# Designing a nanobody against the sulfur relay protein DsrH

Target, DsrH from Gammaproteobacteria: MTLHTLNRAPSNAALLADCLRACSSGDTLLLIEDGAYCALAGQPIAWPIGVTVCALAADVAARGLDNRLASSIEQVDDAGFVQLCCEHARVISWY

Starting nanobody, numbered sequentially along its chain: EVQLVESGGGVVQPGGSLRLSCVASRIDFSIDIMAWYRQTPGNQRDWLATILFSGRQFYADSVKGRFTVSRDNAKNTVYLQMNSLRPEDTALYYCRDMNYGYWGQGTLVTVSS

Here is the predicted structure of the unmutated complex.
Amino acid sequence: MTLHTLNRAPSNAALLADCLRACSSGDTLLLIEDGAYCALAGQPIAWPIGVTVCALAADVAARGLDNRLASSIEQVDDAGFVQLCCEHARVISWY
Amino acid sequence: EVQLVESGGGVVQPGGSLRLSCVASRIDFSIDIMAWYRQTPGNQRDWLATILFSGRQFYADSVKGRFTVSRDNAKNTVYLQMNSLRPEDTALYYCRDMNYGYWGQGTLVTVSS
């Protein structure tokens, strides 16, 4: 199981596409920094089947996105991010 | 593969400061997500701080406000500035590459009067 972090906004379509293509069933995708914009409701993003998609709560709050996220995307606090890093065999950073 | 070498440990009095360094000597990997842990005898390694390639920092509650993680990407080095040290901070300190799961050998910090 791999943890993916993505820190660029969906306007970086090439990076997003590469990240989603690399995800496998059972992986987790954590949206951090400007990647939190990918979590907005109404974004036309096809999340890979079997991948848990989360957003870092601090980054959501910093950008004023709290009540605007897609309902399928849960938020993870800083301790949860550390736990995800420990629970996965490796971490891949998309930036 | 990544090789990680910690340094900067030593003996310091309570209330003192130390700065630890962790140099990643293999250059084929980016130092994307780096973390500091510590271990006391008979216990598992405890997470202290994490730093992203971007410089974004995360801290365990036990060290917030006292420890600061930083990085110098030109030198492939991560630092841990430890202030207001207490006897409870006595431990073997490790850096970890979270992307590949590599550990350094550790550097000993002893806080003792």

All structures and binding effects described here were computed, and none was tested by experiment.

## Trial 1: D32Y

Binding to the target was modelled for the D32Y variant, and the result was a loss relative to the baseline, at this point the starting design. Binder D32, in CDR1, had rested against target S93 and Y95 and made a hydrogen bond to Y95. With tyrosine there, no reliable binding pose emerged. Replacing a short carboxylate with a bulky ring may have disturbed that polar fit, and the edit was dropped.

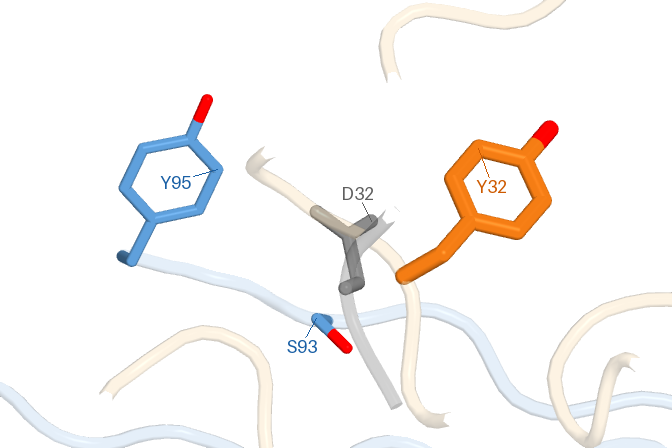
D32Y beside target S93 and Y95, with the old side chain in gray, the new one in orange and target residues in blue. The close-ups each come from a single predicted structure, whose polar contacts are dashed; the text goes by what most predictions agree on, which may be fewer bonds.

## Trial 2: R56W + F58S

R56W + F58S likely disfavored complex formation, according to the prediction. In the binder's CDR2, R56 had formed a salt bridge with target D59, while F58 lay against target L56, D78 and F81. The edits removed a positive charge and a large nonpolar surface together, and the variant could not be placed with confidence. Either change might have been responsible, and neither was kept.

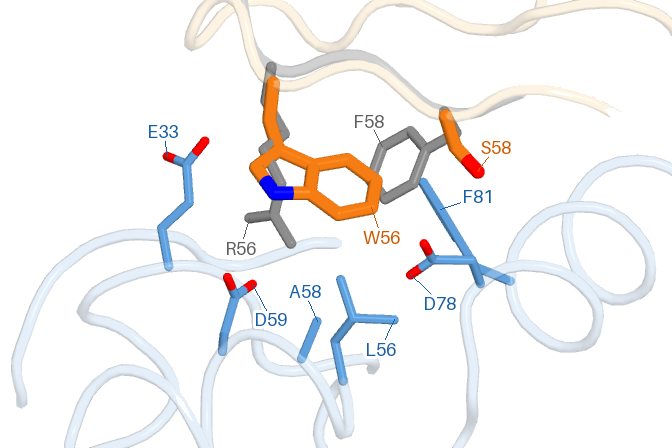
R56W + F58S laid onto the earlier design's pose, near target E33, L56, A58, D59, D78 and F81.

## Trial 3: F58Q

With F58Q, the binder was predicted to bind the target less readily than the baseline, and its pose became uncertain. Glutamine put a flexible, polar amide where the phenyl ring had covered target L56 and F81. This suggested that the patch needed a hydrophobic partner, despite the acidic target D78 alongside it. The baseline stayed unchanged.

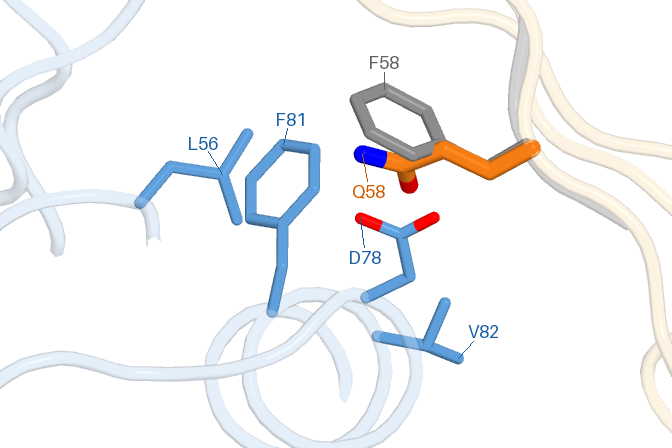
F58Q laid onto the earlier design's pose, near target L56, D78, F81 and V82.

## Trial 4: D32Y + S54Q

For D32Y + S54Q, predicted binding was roughly at parity with the baseline. Binder Y32 made no lasting contact with the target, giving up the interactions of the aspartate. In CDR2, Q54 preserved the serine's hydrogen bond to target E33, and neighboring binder F53 gained contact with target S93.

Since D32Y alone had been a loss, the glutamine appeared to offset it, although S54Q was not examined by itself. The pair was not carried forward.

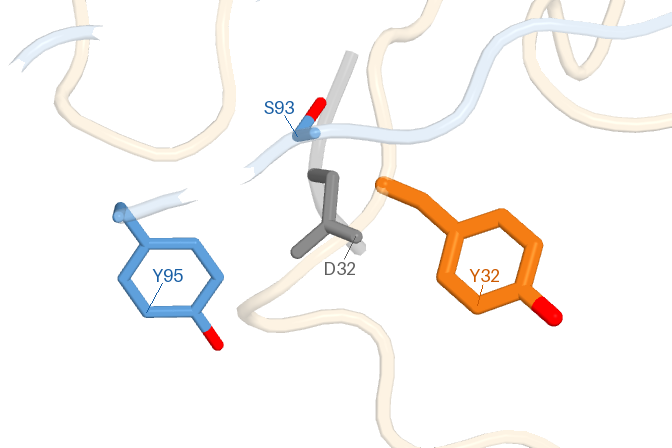
The D32Y edit of this pair, with target S93 and Y95.

## Trial 5: S30A

S30A was predicted to leave complex formation essentially unaffected. At this CDR1 position, neither serine nor alanine touched the target consistently, probably because both were too short. The hydrogen bond from binder D32 to target Y95 disappeared with no evident cost. The baseline retained its serine.

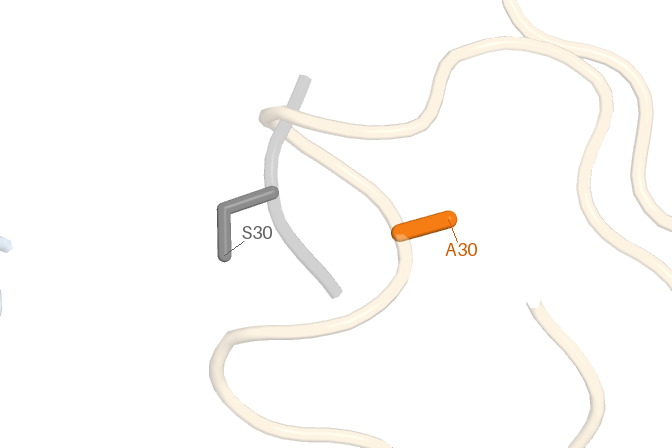
S30A with the old binder laid onto the new pose, and no target residue close enough to be drawn.

## Trial 6: S30V

With S30V, the binder was predicted to bind the target far more readily. Valine reached target Y95, which serine and alanine had not, and its branched hydrocarbon side chain plausibly suited the aromatic ring.

The surrounding contacts also shifted. Binder D32 moved its hydrogen bond from target Y95 to S93, and binder F53 lost contact with Y95. The gain may therefore have reflected a resettling of the loops as well as the added packing. S30V entered the baseline.

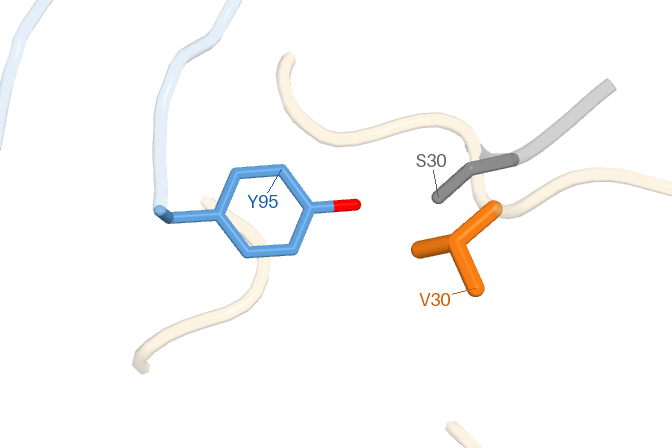
S30V beside target Y95.

## Trial 7: L52P + F58W

Modelled binding for L52P + F58W showed a large loss relative to the new baseline, with no dependable pose. Binder L52 and F58 had both leaned on target F81 from CDR2. Proline restricts the backbone and lacks an amide hydrogen, so it could have distorted the loop, while tryptophan could have crowded the patch. The trial did not separate these possibilities, and both edits were discarded.

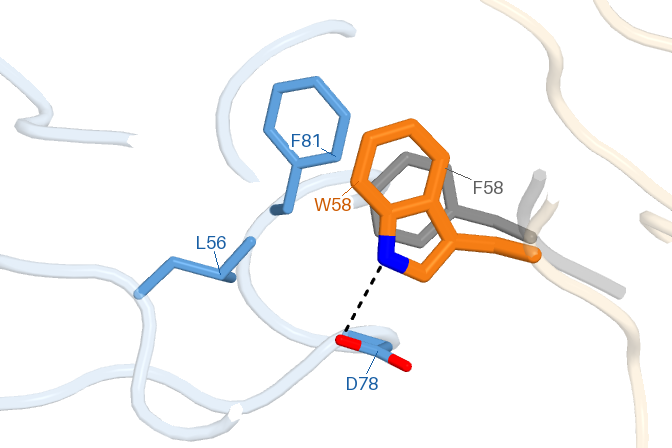
The F58W edit of this pair, with target L56, D78 and F81.

## Trial 8: D32E

D32E was computed to disfavor complex formation. Binder E32 still touched target Y95, but lost both the aspartate's packing against target S93 and its hydrogen bond to that residue. The charge was unchanged, so the extra methylene probably carried the carboxylate out of position. Side-chain length seemed to matter here, and aspartate stayed.

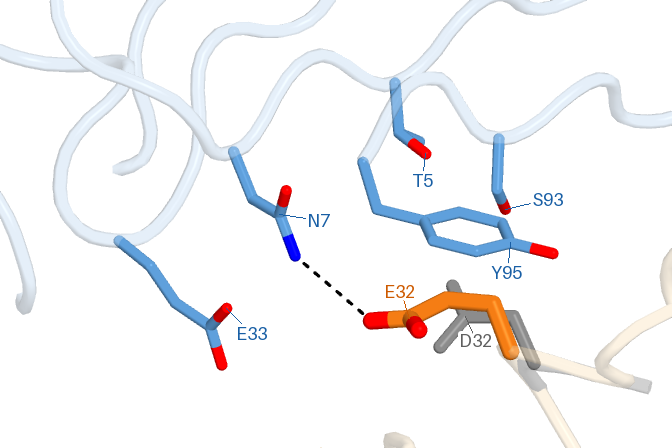
D32E among target T5, N7, E33, S93 and Y95.

## Trial 9: F58L

With F58L, the binder was expected to bind the target more readily. Leucine kept the contacts with target D78 and F81 and gave up the one with target L56. Meanwhile, binder W47, a framework residue already touching target V82, gained contact with target A79.

Unlike glutamine, leucine preserved the hydrophobic character of the position, and its smaller size may have let the framework settle closer to the target helix. F58L joined S30V in the baseline.

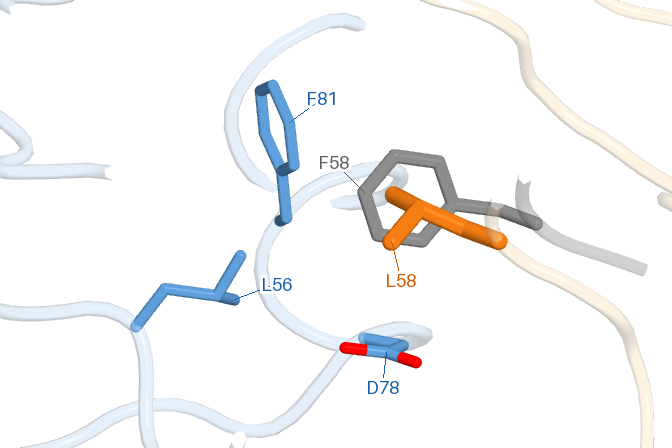
F58L beside target L56, D78 and F81.

## Trial 10: R56Y

For R56Y, the prediction was a large loss of binding relative to the baseline. Binder R56 had been lying against target E33 while forming its salt bridge with target D59. Tyrosine offered bulk and a hydroxyl but no positive charge, and no convincing pose was found. This single edit pointed to charge pairing as an important part of the interface, and arginine was retained.

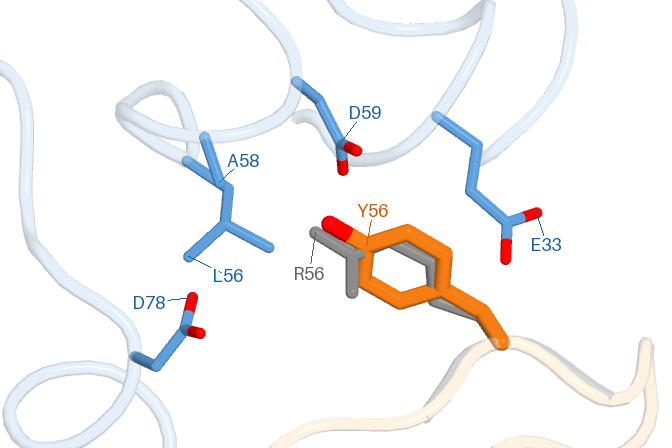
R56Y laid onto the earlier design's pose, near target E33, L56, A58, D59 and D78.

## Trial 11: N99Y

N99Y was predicted to strongly disfavor complex formation. Binder N99, in CDR3, had paired backbone to backbone with V91 in a target strand, with further hydrogen bonds to the V91 backbone and to target S93. The tyrosine variant had no well-defined pose.

Asparagine's small amide can both donate and accept hydrogen bonds close to the main chain. A large ring probably could not replace it and may also have obstructed the backbone pairing. The edit was dropped.

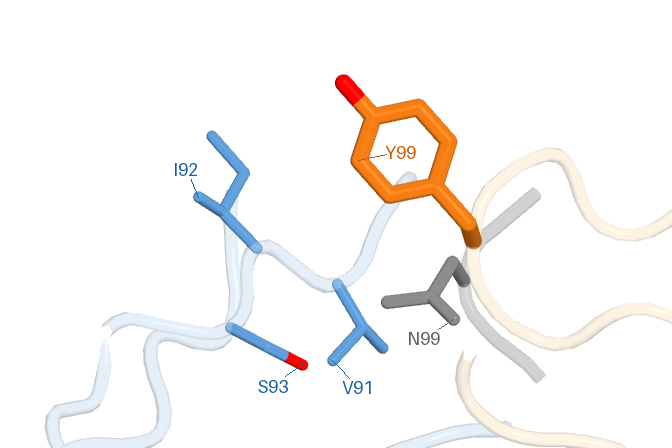
N99Y beside target V91, I92 and S93.

## Trial 12: L58Y

With L58Y, the binder was predicted to bind the target less readily. Binder Y58 kept the contacts with target D78 and F81, reached target L56 and added a hydrogen bond to target D59. However, binder W47 lost its contact with target A79.

As with phenylalanine, a ring at this position may have held the framework away from the helix. Extra contacts at the edited residue did not ensure a better design overall, and leucine remained.

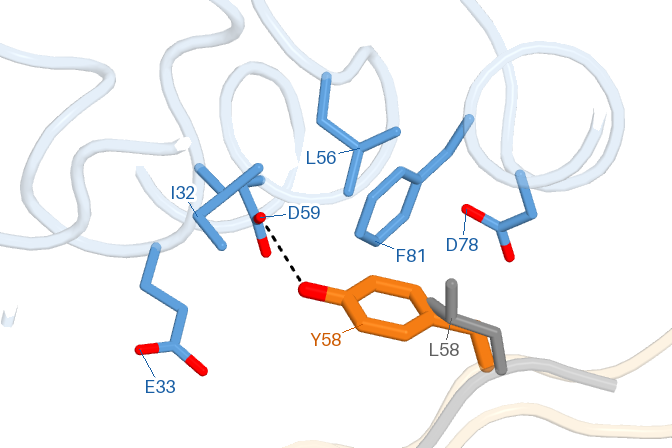
L58Y among target I32, E33, L56, D59, D78 and F81.

## Trial 13: R56Y + L58I

Modelled binding for R56Y + L58I fell far below the baseline, and the pose was unresolved. The variant lacked the arginine that paired with target D59, and had a β-branched isoleucine where leucine had met target D78 and F81. R56Y alone had already caused a large loss, so little could be learned about isoleucine. Neither edit was kept.

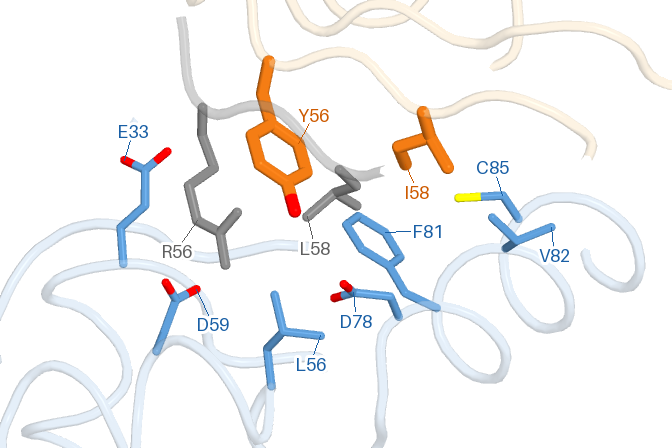
R56Y + L58I near target E33, L56, D59, D78, F81, V82 and C85.

## Trial 14: M98F

M98F likely disfavored complex formation, and by a large predicted margin. Binder M98, in CDR3, had rested on target C85. Phenylalanine kept that contact and added target V82, but binder W47 again lost target A79.

The rigid ring may have fitted this helix less well than flexible methionine, though the contacts alone did not explain the size of the loss. Methionine stayed.

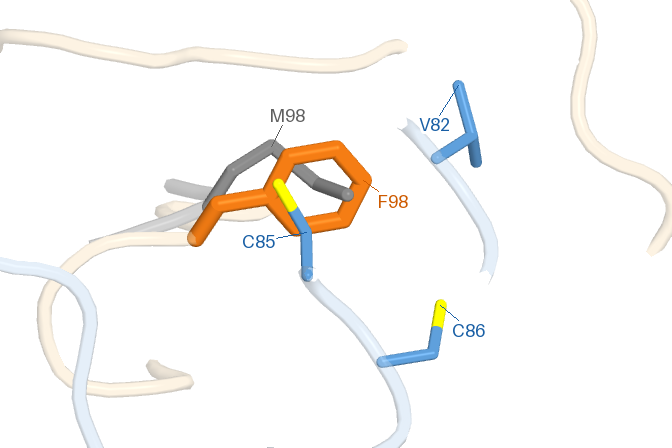
M98F beside target V82, C85 and C86.

## Trial 15: R56S + N99M

With R56S + N99M, the binder was predicted to bind far less readily, and it could not be reliably positioned. Serine lacked the charge and reach for a salt bridge to target D59, while methionine lacked the amide suited to target V91 and S93. Both changes fitted the earlier evidence for specific polar side chains at these positions, but their shares of the loss were unknown. The baseline was unchanged.

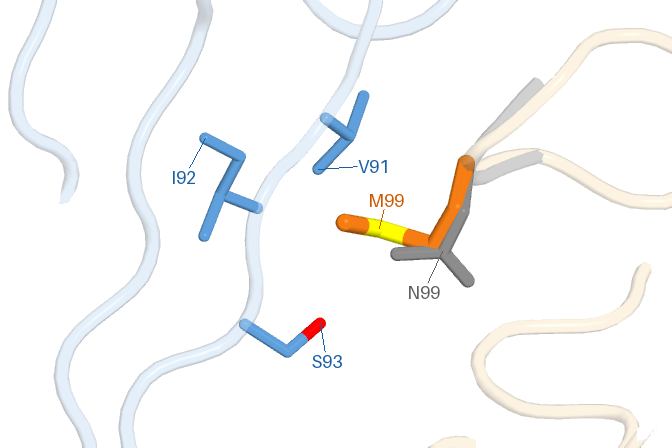
The N99M edit laid onto the earlier design's pose, near target V91, I92 and S93.

## Trial 16: S54N + Y100D

Binding was modelled for S54N + Y100D, and the result was a large gain over the baseline. Binder N54 maintained the hydrogen bond to target E33, and binder R56 gained a salt bridge with that same glutamate. In CDR3, Y100 had made no persistent target contact, whereas D100 just grazed target A89 and R90.

Asparagine may have helped organize the polar contacts around E33, and aspartate may have benefited from the positive charge of R90. Neither edit was tried alone, so the gain belonged to the pair, and both were carried forward.

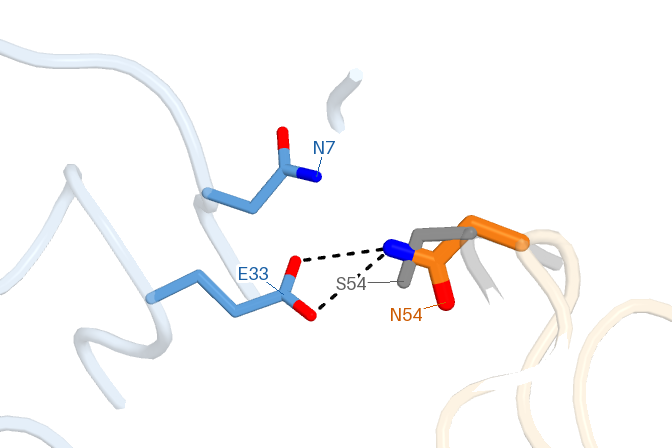
The S54N edit of this pair, with target N7 and E33.

## What the target wants from a binder

The best design carried S30V + S54N + F58L + Y100D. It had a confidently modelled interface and was predicted to bind far better than the starting nanobody.

Final sequence: EVQLVESGGGVVQPGGSLRLSCVASRIDFVIDIMAWYRQTPGNQRDWLATILFNGRQLYADSVKGRFTVSRDNAKNTVYLQMNSLRPEDTALYYCRDMNDGYWGQGTLVTVSS

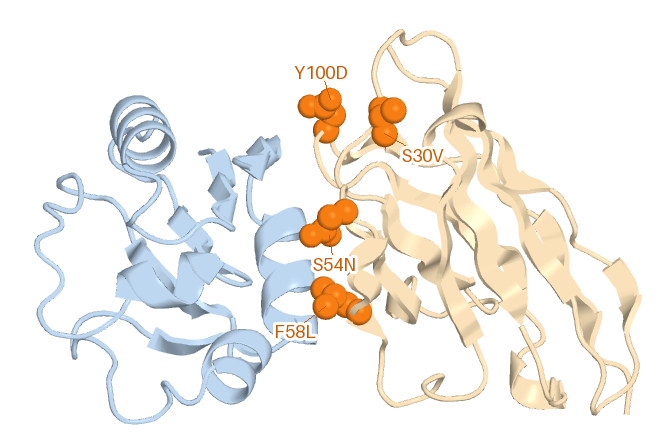
The whole final complex, with the target in pale blue, the binder in pale orange and the side chains that differ from the start as orange spheres.

The predictions favored specific polar partners at several sites. Binder R56 formed salt bridges with target E33 and D59, and every variant lacking it fared worse. Binder N54 offered E33 a hydrogen bond, and N99 bonded to the backbone of target V91. Binder D32, preferred over glutamate or tyrosine as single edits, sat against target S93 and Y95 and ended up hydrogen bonded to Y95. Binder F53 packed beside it on target N7, S93 and Y95.

Along the target helix, the predictions favored hydrophobic side chains of suitable size. Binder I33, L52 and L58 gathered around target F81, W47 covered target A79 and V82, and M98 met target C85. Valine was favored at binder position 30, although its contact with Y95 did not persist in the final model. Binder D100 also had no firm final contact and was supported only together with N54.

The changes to avoid, on these predictions, were removing the charge at binder position 56, replacing the asparagine at 99, putting a polar or aromatic side chain in place of leucine at 58, and introducing phenylalanine at 98.